Scientist: The target is a DUF2922 domain-containing protein from Clostridium, possibly just one domain of it: MDTTQTIKLIFKSSEGEKVSMSINNAKENLKKDEISAAMDTVIEKNIFDTKYGNLVEKAGAQVIERNVTKYEMS

The starting nanobody, numbered sequentially along its chain, is: QVKLEESGGGSVQAGGSLRLSCAASGHTFSDYTMGWFRQVPGKEREGVARIYIKYGLAWYADSVRDRFTISQDNAKNTVYLQMNSLKLEDTAIYYCTLEEVRSYGSRERYKVWGQGTQVTVSS

Backbone model:
Amino acid sequence: MDTTQTIKLIFKSSEGEKVSMSINNAKENLKKDEISAAMDTVIEKNIFDTKYGNLVEKAGAQVIERNVTKYEMS
Amino acid sequence: QVKLEESGGGSVQAGGSLRLSCAASGHTFSDYTMGWFRQVPGKEREGVARIYIKYGLAWYADSVRDRFTISQDNAKNTVYLQMNSLKLEDTAIYYCTLEEVRSYGSRERYKVWGQGTQVTVSS
Repeated sequence: MDTTQTIKLIFKSSEGEKVSMSINNAKENLKKDEISAAMDTVIEKNIFDTKYGNLVEKAGAQVIERNVTKYEMS
Repeated sequence: QVKLEESGGGSVQAGGSLRLSCAASGHTFSDYTMGWFRQVPGKEREGVARIYIKYGLAWYADSVRDRFTISQDNAKNTVYLQMNSLKLEDTAIYYCTLEEVRSYGSRERYKVWGQGTQVTVSS
């Protein structure tokens, strides 16, 4: 059984467009506060200039968990 | 002085895969991003994927989302770009970049570019 997590972060730009980013293959369960702090850092330090302007608002976050169960059929 | 060592380019048929590598040395930044831009001759370069090293937070251009994956190995100061399901449109020179992260407006951000790696996708 294999479990993977992707954390999708959604921001709003100064022009009003939504911009998504992700943390792939997260191995630890990040808490909401840790996710929020990462998003605050992205906004505060203006890390990603986009074609839609600066990222100015946290619009959401999703934890996406994928579980794989494999069956061998003989 | 920051040095970027790039590898992994080449030629592949459409639908194939390649992995690019970029190793960084000679910097002391605690907070930075790494990533790739690409350029087709005669056109403006475009961002492909970037990763904020501190959190492993990745951004992808829409044209490559779900096909390319950027990852990091912090012990080696190296990032990787796994390129799957390659298309003819992905043919370009791919440049590794490293950019300092700091508060906006305090001073000019440090940014460095690699020499470029050719990726050619044929049918």

Colleague: Every structure and outcome here comes from computer prediction, and none is a laboratory measurement.

Scientist: What does L57M do? The binder's L57, in CDR2, rests against the target's L9, M21, S22 and I23.

Colleague: Predicted affinity rises, and this variant becomes the working design. Methionine keeps target L9, M21 and I23, gives up S22, and reaches F11, A38 and V42. Binder Y52 also picks up target V42. A longer, unbranched side chain probably fits better into this hydrophobic patch between the target's strands and helix.

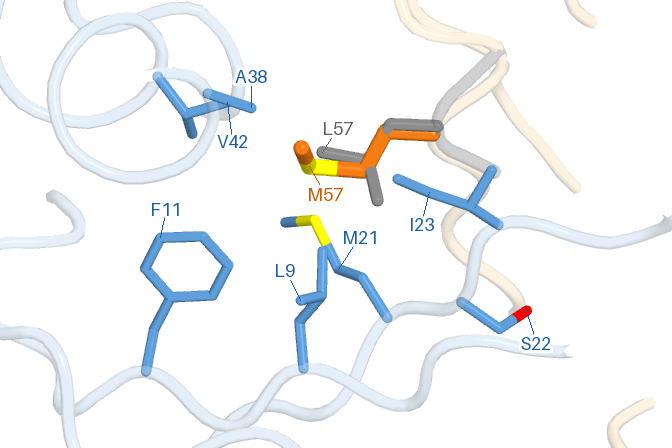
L57M is shown with target L9, F11, M21, I23, A38 and V42, with the old side chain gray, the new one orange and the target's residues blue. The close-ups each come from a single predicted structure, whose polar contacts are dashed; the text follows the consensus of the predictions, so the two can differ.

Scientist: What about G56S next door? That glycine only grazes target S22, I23 and N24.

Colleague: Predicted affinity holds steady, so glycine stays. Serine brushes the same residues just as lightly, and its hydroxyl seems to find nothing useful to do.

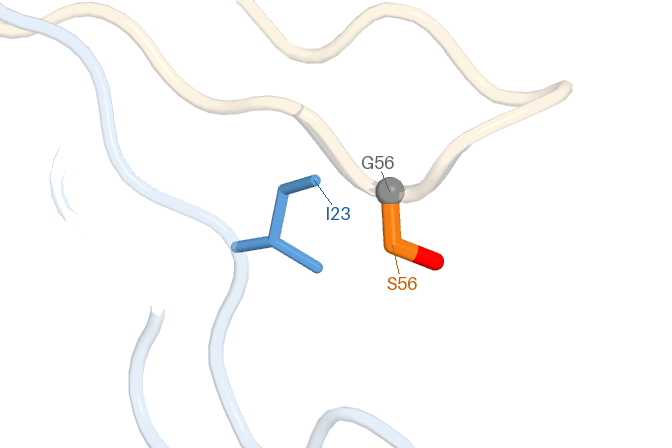
G56S is shown beside target I23.

Scientist: And G56N, which puts an amide at that same lightly touching position?

Colleague: Again predicted affinity is about the same, and we keep glycine. Asparagine forms a hydrogen bond to the backbone of target N24, while binder M57 loses target F11. The changes may offset each other, or the new bond may simply replace one made with water.

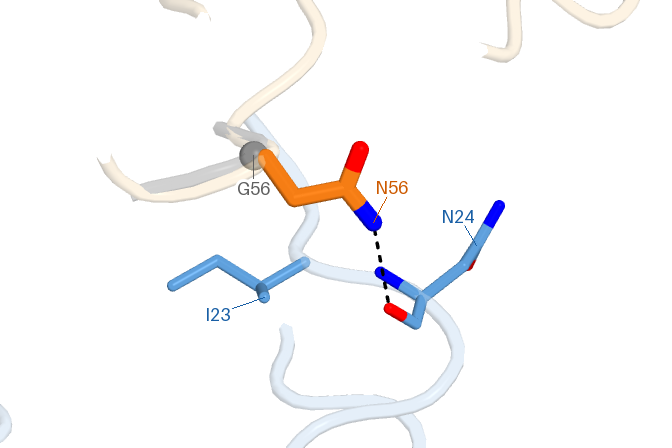
G56N is shown with target I23 and N24.

Scientist: Binder Y55, also in CDR2, lies against A38 and T41 on the target's helix. What happens with Y55R?

Colleague: Predicted affinity falls sharply, and tyrosine stays. Arginine retains A38 but not T41. Binder Y52 also loses target T41 and V42, and binder M57 loses target F11. A flexible, charged chain is probably a poor substitute for a flat ring against this helix.

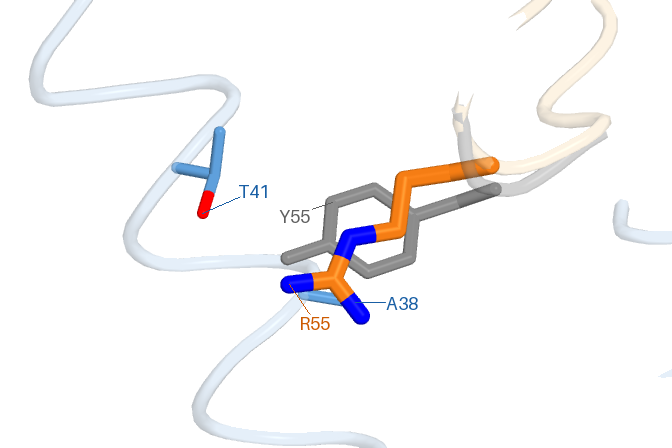
Y55R is shown with target A38 and T41.

Scientist: E108R reverses a charge in CDR3, where the glutamate has no stable contact with the target. How does it fare?

Colleague: It raises predicted affinity, so the working design now carries L57M+E108R. The arginine makes no stable contact either, but other binder residues shift. D31 now packs against target K45, T33 meets target F48, and R109 gains a hydrogen bond to the backbone of target I47. Binder W59 loses target F48, binder V101 loses target K45, and binder R65 loses a hydrogen bond to target S20. The benefit looks indirect, perhaps through loop shape or a better charge match near target D49, though the contacts don't settle the cause.

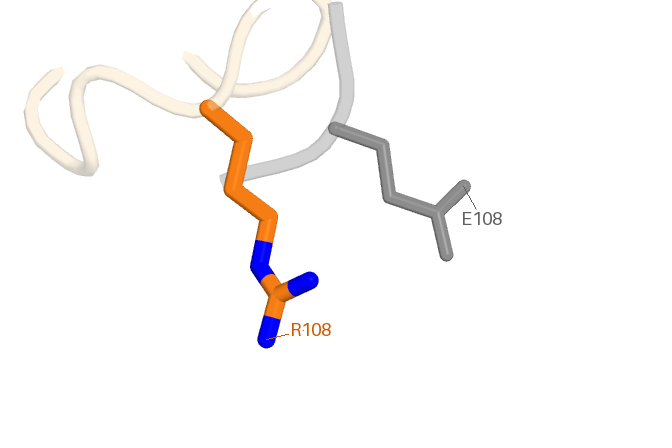
E108R is shown with no target residue near enough to draw.

Scientist: The neighboring binder R109 hydrogen-bonds to the backbone of target N46 and I47, and both packs and forms a salt bridge with D49. What does R109P do?

Colleague: Predicted affinity falls, so arginine remains. Proline has no lasting contact with the target. Some contacts appear elsewhere, including binder W59 with target F48, but binder D31 and T33 lose their packing. The missing hydrogen-bond donors are a likely cause, although proline could also distort the loop.

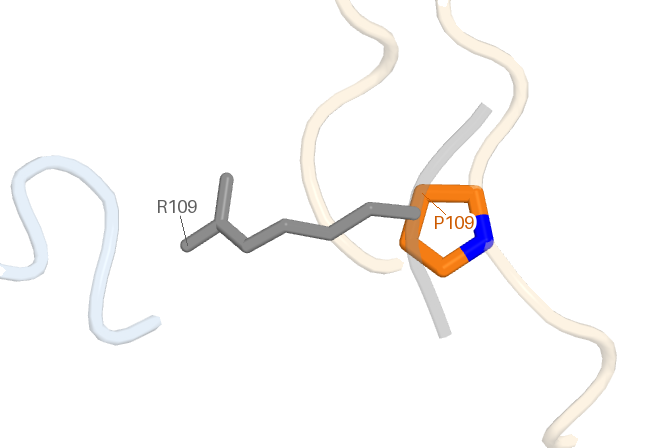
R109P is shown with the old binder overlaid on the new pose and no target residue near enough to draw.

Scientist: In CDR1, binder T33 touches target F48. How about T33F?

Colleague: There is a large fall in predicted affinity, and threonine is retained. Phenylalanine contacts target I47 instead of F48. Binder Y52 loses target F48 too, and binder M57 loses target F11. The rigid ring may be too bulky here and disturb the surrounding fit.

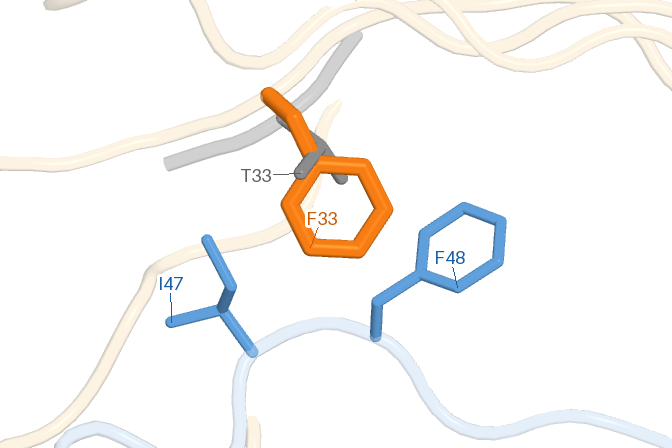
T33F is shown with target I47 and F48.

Scientist: E99S removes a negative charge from CDR3, at a residue with no consistent target contact. What follows?

Colleague: Predicted affinity is essentially unchanged, and glutamate stays. Serine makes no consistent contact either. Binder K111 forms a salt bridge with target D49, but that extra charge pair brings no evident benefit.

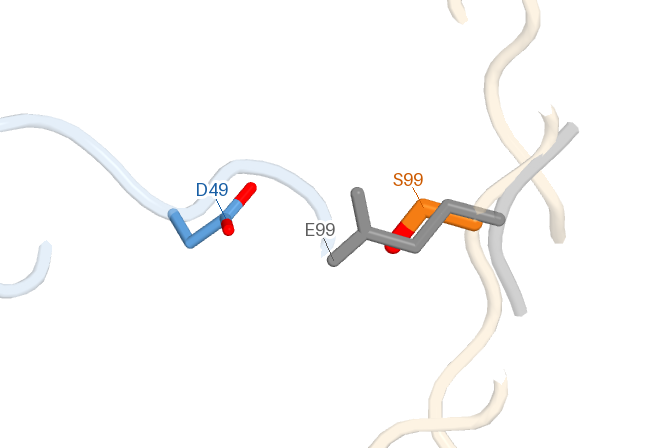
E99S is shown with target D49.

Scientist: Back at binder Y55, which lies on target A38 and T41, what does Y55F do?

Colleague: It leaves predicted affinity about level, so we keep tyrosine. Phenylalanine covers both residues, though binder Y52 loses target T41. The hydroxyl appears dispensable. Taken with the arginine variant, this suggests that the ring is the useful part.

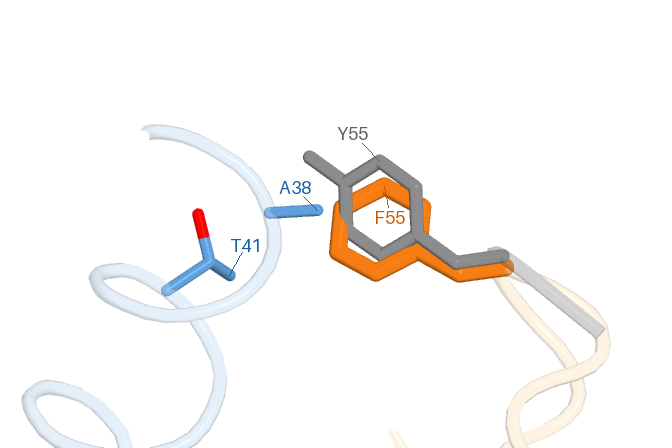
Y55F is shown with target A38 and T41.

Scientist: What about R109S, replacing the arginine that engages target N46, I47 and D49?

Colleague: Predicted affinity drops, and R109 stays. Serine makes no stable target contact. Binder V101 settles against target K45 and I47, while binder D31 and T33 again lose their packing. Serine lacks proline's backbone constraint, so the likeliest explanation for both variants is the loss of arginine's reach and bonding to this target loop.

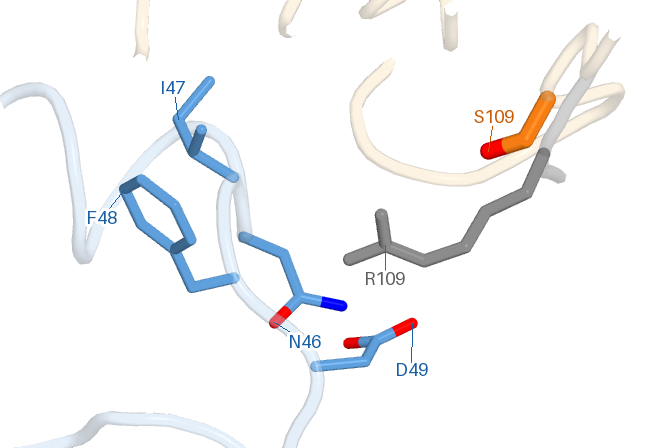
R109S is shown with target N46, I47, F48 and D49.

Scientist: Binder D31, in CDR1, packs against target K45 and forms a salt bridge with it. How does D31Y compare?

Colleague: Predicted affinity hardly moves, and aspartate remains. Tyrosine gives up the salt bridge and lies across target T41, K45 and I47. Binder Y52 and Y55 both lose target T41, while binder K54 no longer sits near the like charge of target K45. It looks like an even trade, with ring packing standing in for the charge pair.

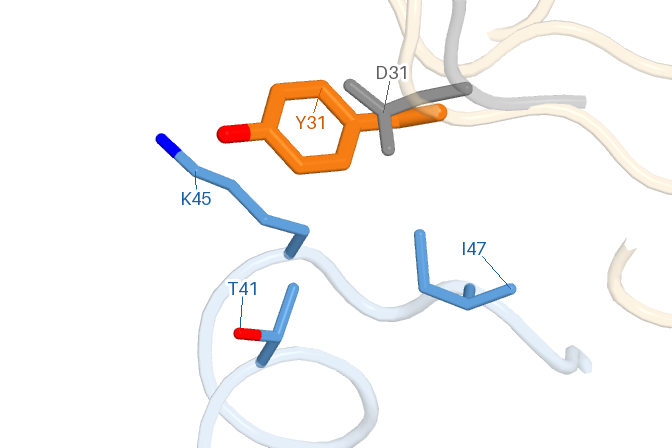
D31Y is shown with target T41, K45 and I47.

Scientist: M57L restores the original leucine, now alongside R108. The methionine touches target L9, F11, M21, I23, A38 and V42. What happens?

Colleague: Predicted affinity falls steeply, so methionine stays. Leucine keeps L9, M21 and I23 and picks up S22 and F48, but misses F11, A38 and V42. Binder R50 and R109 also lose some contact with target D49. Methionine is thus favored with either residue at binder position 108, probably because it reaches further into the patch.

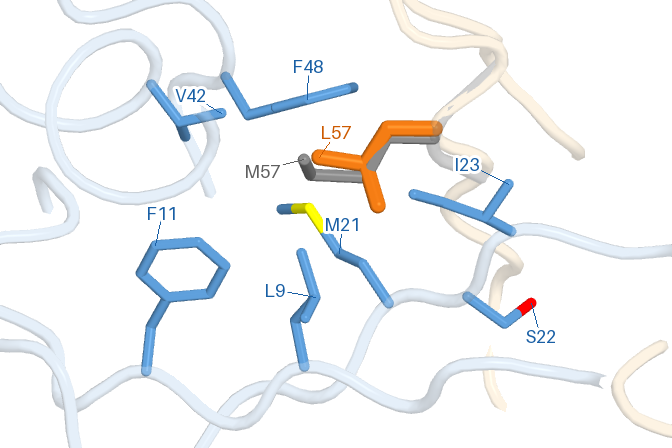
M57L is shown with target L9, F11, M21, S22, I23, V42 and F48.

Scientist: Binder W59, in CDR2, rests on target M21. What comes of W59S?

Colleague: That lowers predicted affinity a great deal, and tryptophan is kept. Serine still touches target M21 and even meets F48, so the identity of its partners doesn't explain the fall. Binder D31 and T33 lose their packing, and binder R50 shifts its backbone hydrogen bond from target D49 to I47. The large ring may bury surface or brace its neighbors in a way serine cannot.

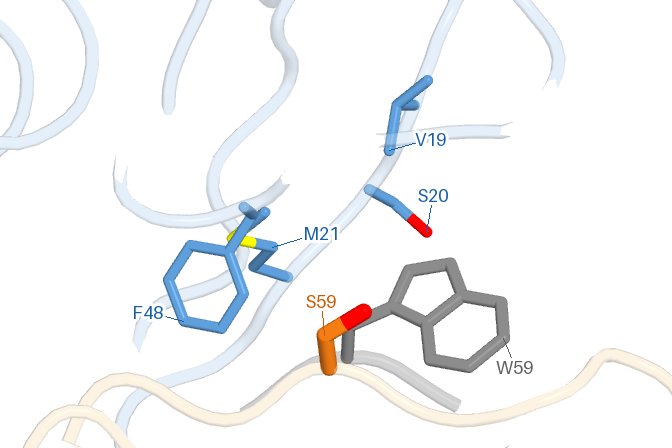
W59S is shown with target V19, S20, M21 and F48.

Scientist: In CDR3, binder R107 only skims target N46 and N54. What does R107Y do?

Colleague: There is no real change in predicted affinity, so arginine stays. Tyrosine makes no lasting target contact, and this position seems to lie outside the important part of the interface.

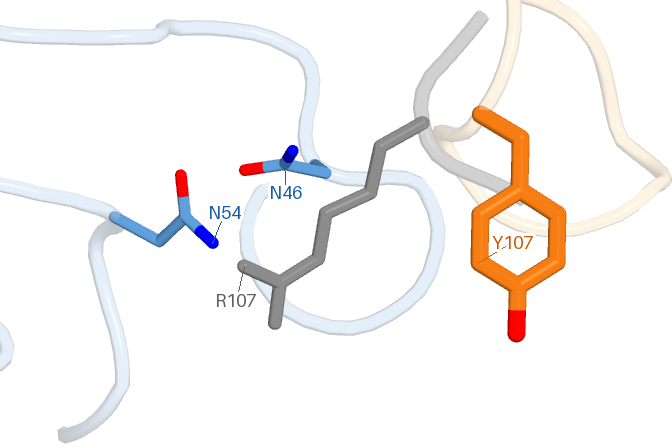
R107Y is shown with target N46 and N54.

Scientist: And T33L, at the binder threonine that touches target F48?

Colleague: Predicted affinity stays about where it is, and we keep threonine. Leucine holds on to target F48 and adds I47. The site apparently has room for a moderately larger aliphatic chain without rewarding it, so phenylalanine's trouble may be its shape as well as its size.

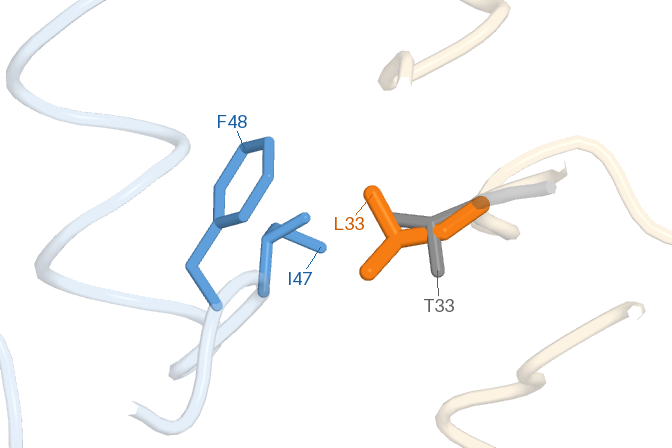
T33L is shown with target I47 and F48.

Scientist: Y55Q puts a neutral polar chain in place of the binder ring on target A38 and T41. How does that go?

Colleague: Predicted affinity falls a long way, and tyrosine remains. Like arginine, glutamine keeps A38 and loses T41. Binder D31 and T33 also lose their packing. Positive charge alone therefore cannot explain both results. Of the residues tried here, only the aromatic ones preserve predicted affinity, probably by presenting a broad face to the helix.

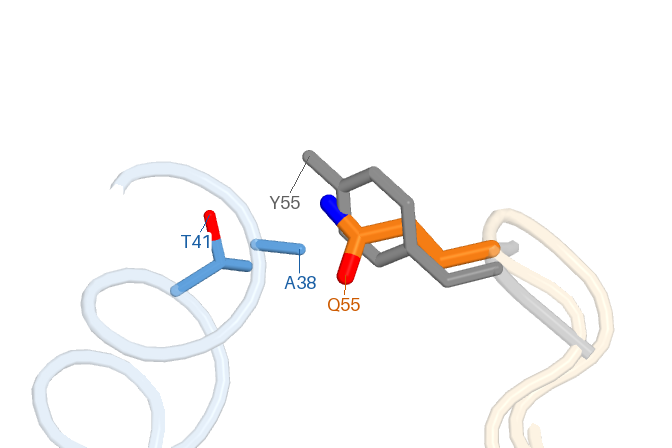
Y55Q is shown with target A38 and T41.

Scientist: Binder R50, in CDR2, packs against target F48 and hydrogen-bonds to the backbone of D49. What about R50Q?

Colleague: Predicted affinity is much the same, so arginine stays. Glutamine keeps F48 but loses the hydrogen bond, and binder R109 loses its salt bridge with target D49. Meanwhile binder M57 and W59 gain target F48, and binder T33 gains target I47. That packing may compensate, and neither lost bond appears essential.

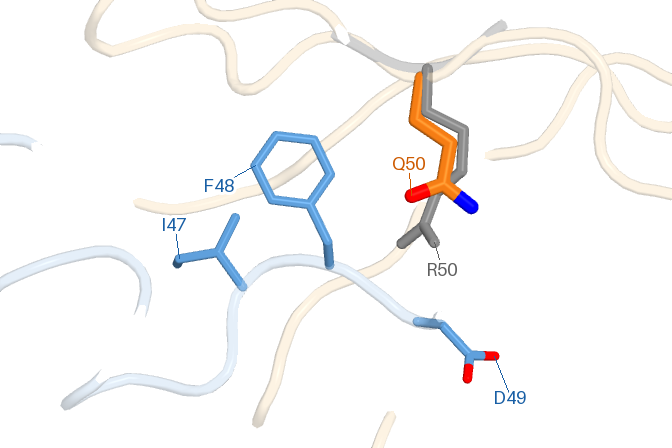
R50Q is shown with target I47, F48 and D49.

Scientist: Which design is best overall?

Colleague: It is the working design with L57M+E108R. Its predicted affinity is far above the starting nanobody's, with moderate confidence in the modelled interface. Its sequence is: QVKLEESGGGSVQAGGSLRLSCAASGHTFSDYTMGWFRQVPGKEREGVARIYIKYGMAWYADSVRDRFTISQDNAKNTVYLQMNSLKLEDTAIYYCTLEEVRSYGSRRRYKVWGQGTQVTVSS

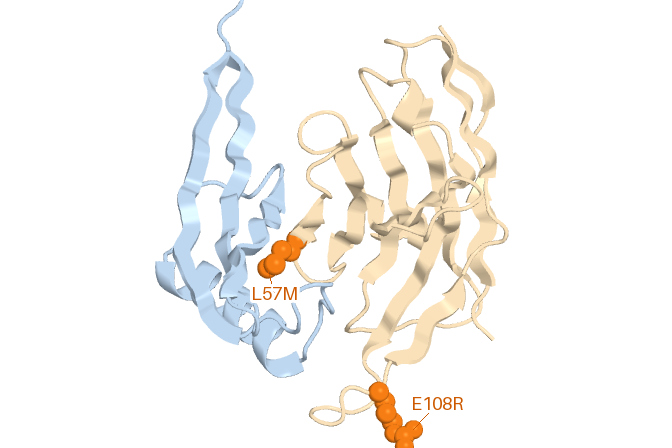
The whole final complex is shown with the target pale blue, the binder pale orange and the side chains changed by L57M+E108R as orange spheres.

Scientist: So what does this target want from a binder?

Colleague: The predictions favor hydrophobic packing centered on CDR2. Binder position 57 suits a long, flexible methionine that reaches target F11, A38 and V42. Position 55 wants an aromatic ring against target A38 and T41, and position 59 favors tryptophan over serine beside target M21. Binder Y52 contacts target T41, V42, I47 and F48, and the backbone of binder A58 pairs with that of target S22, though neither is varied here.

In CDR3, the predictions favor arginine at 109, reaching the target's loop from N46 to D49, and arginine over glutamate at 108, apparently for indirect reasons. Binder positions 31, 50, 56, 99 and 107 tolerate the replacements tried without a predicted gain, and 33 accepts threonine or leucine. The choices to avoid are leucine at 57, flexible polar chains at 55, serine at 59, phenylalanine at 33, and short side chains at 109.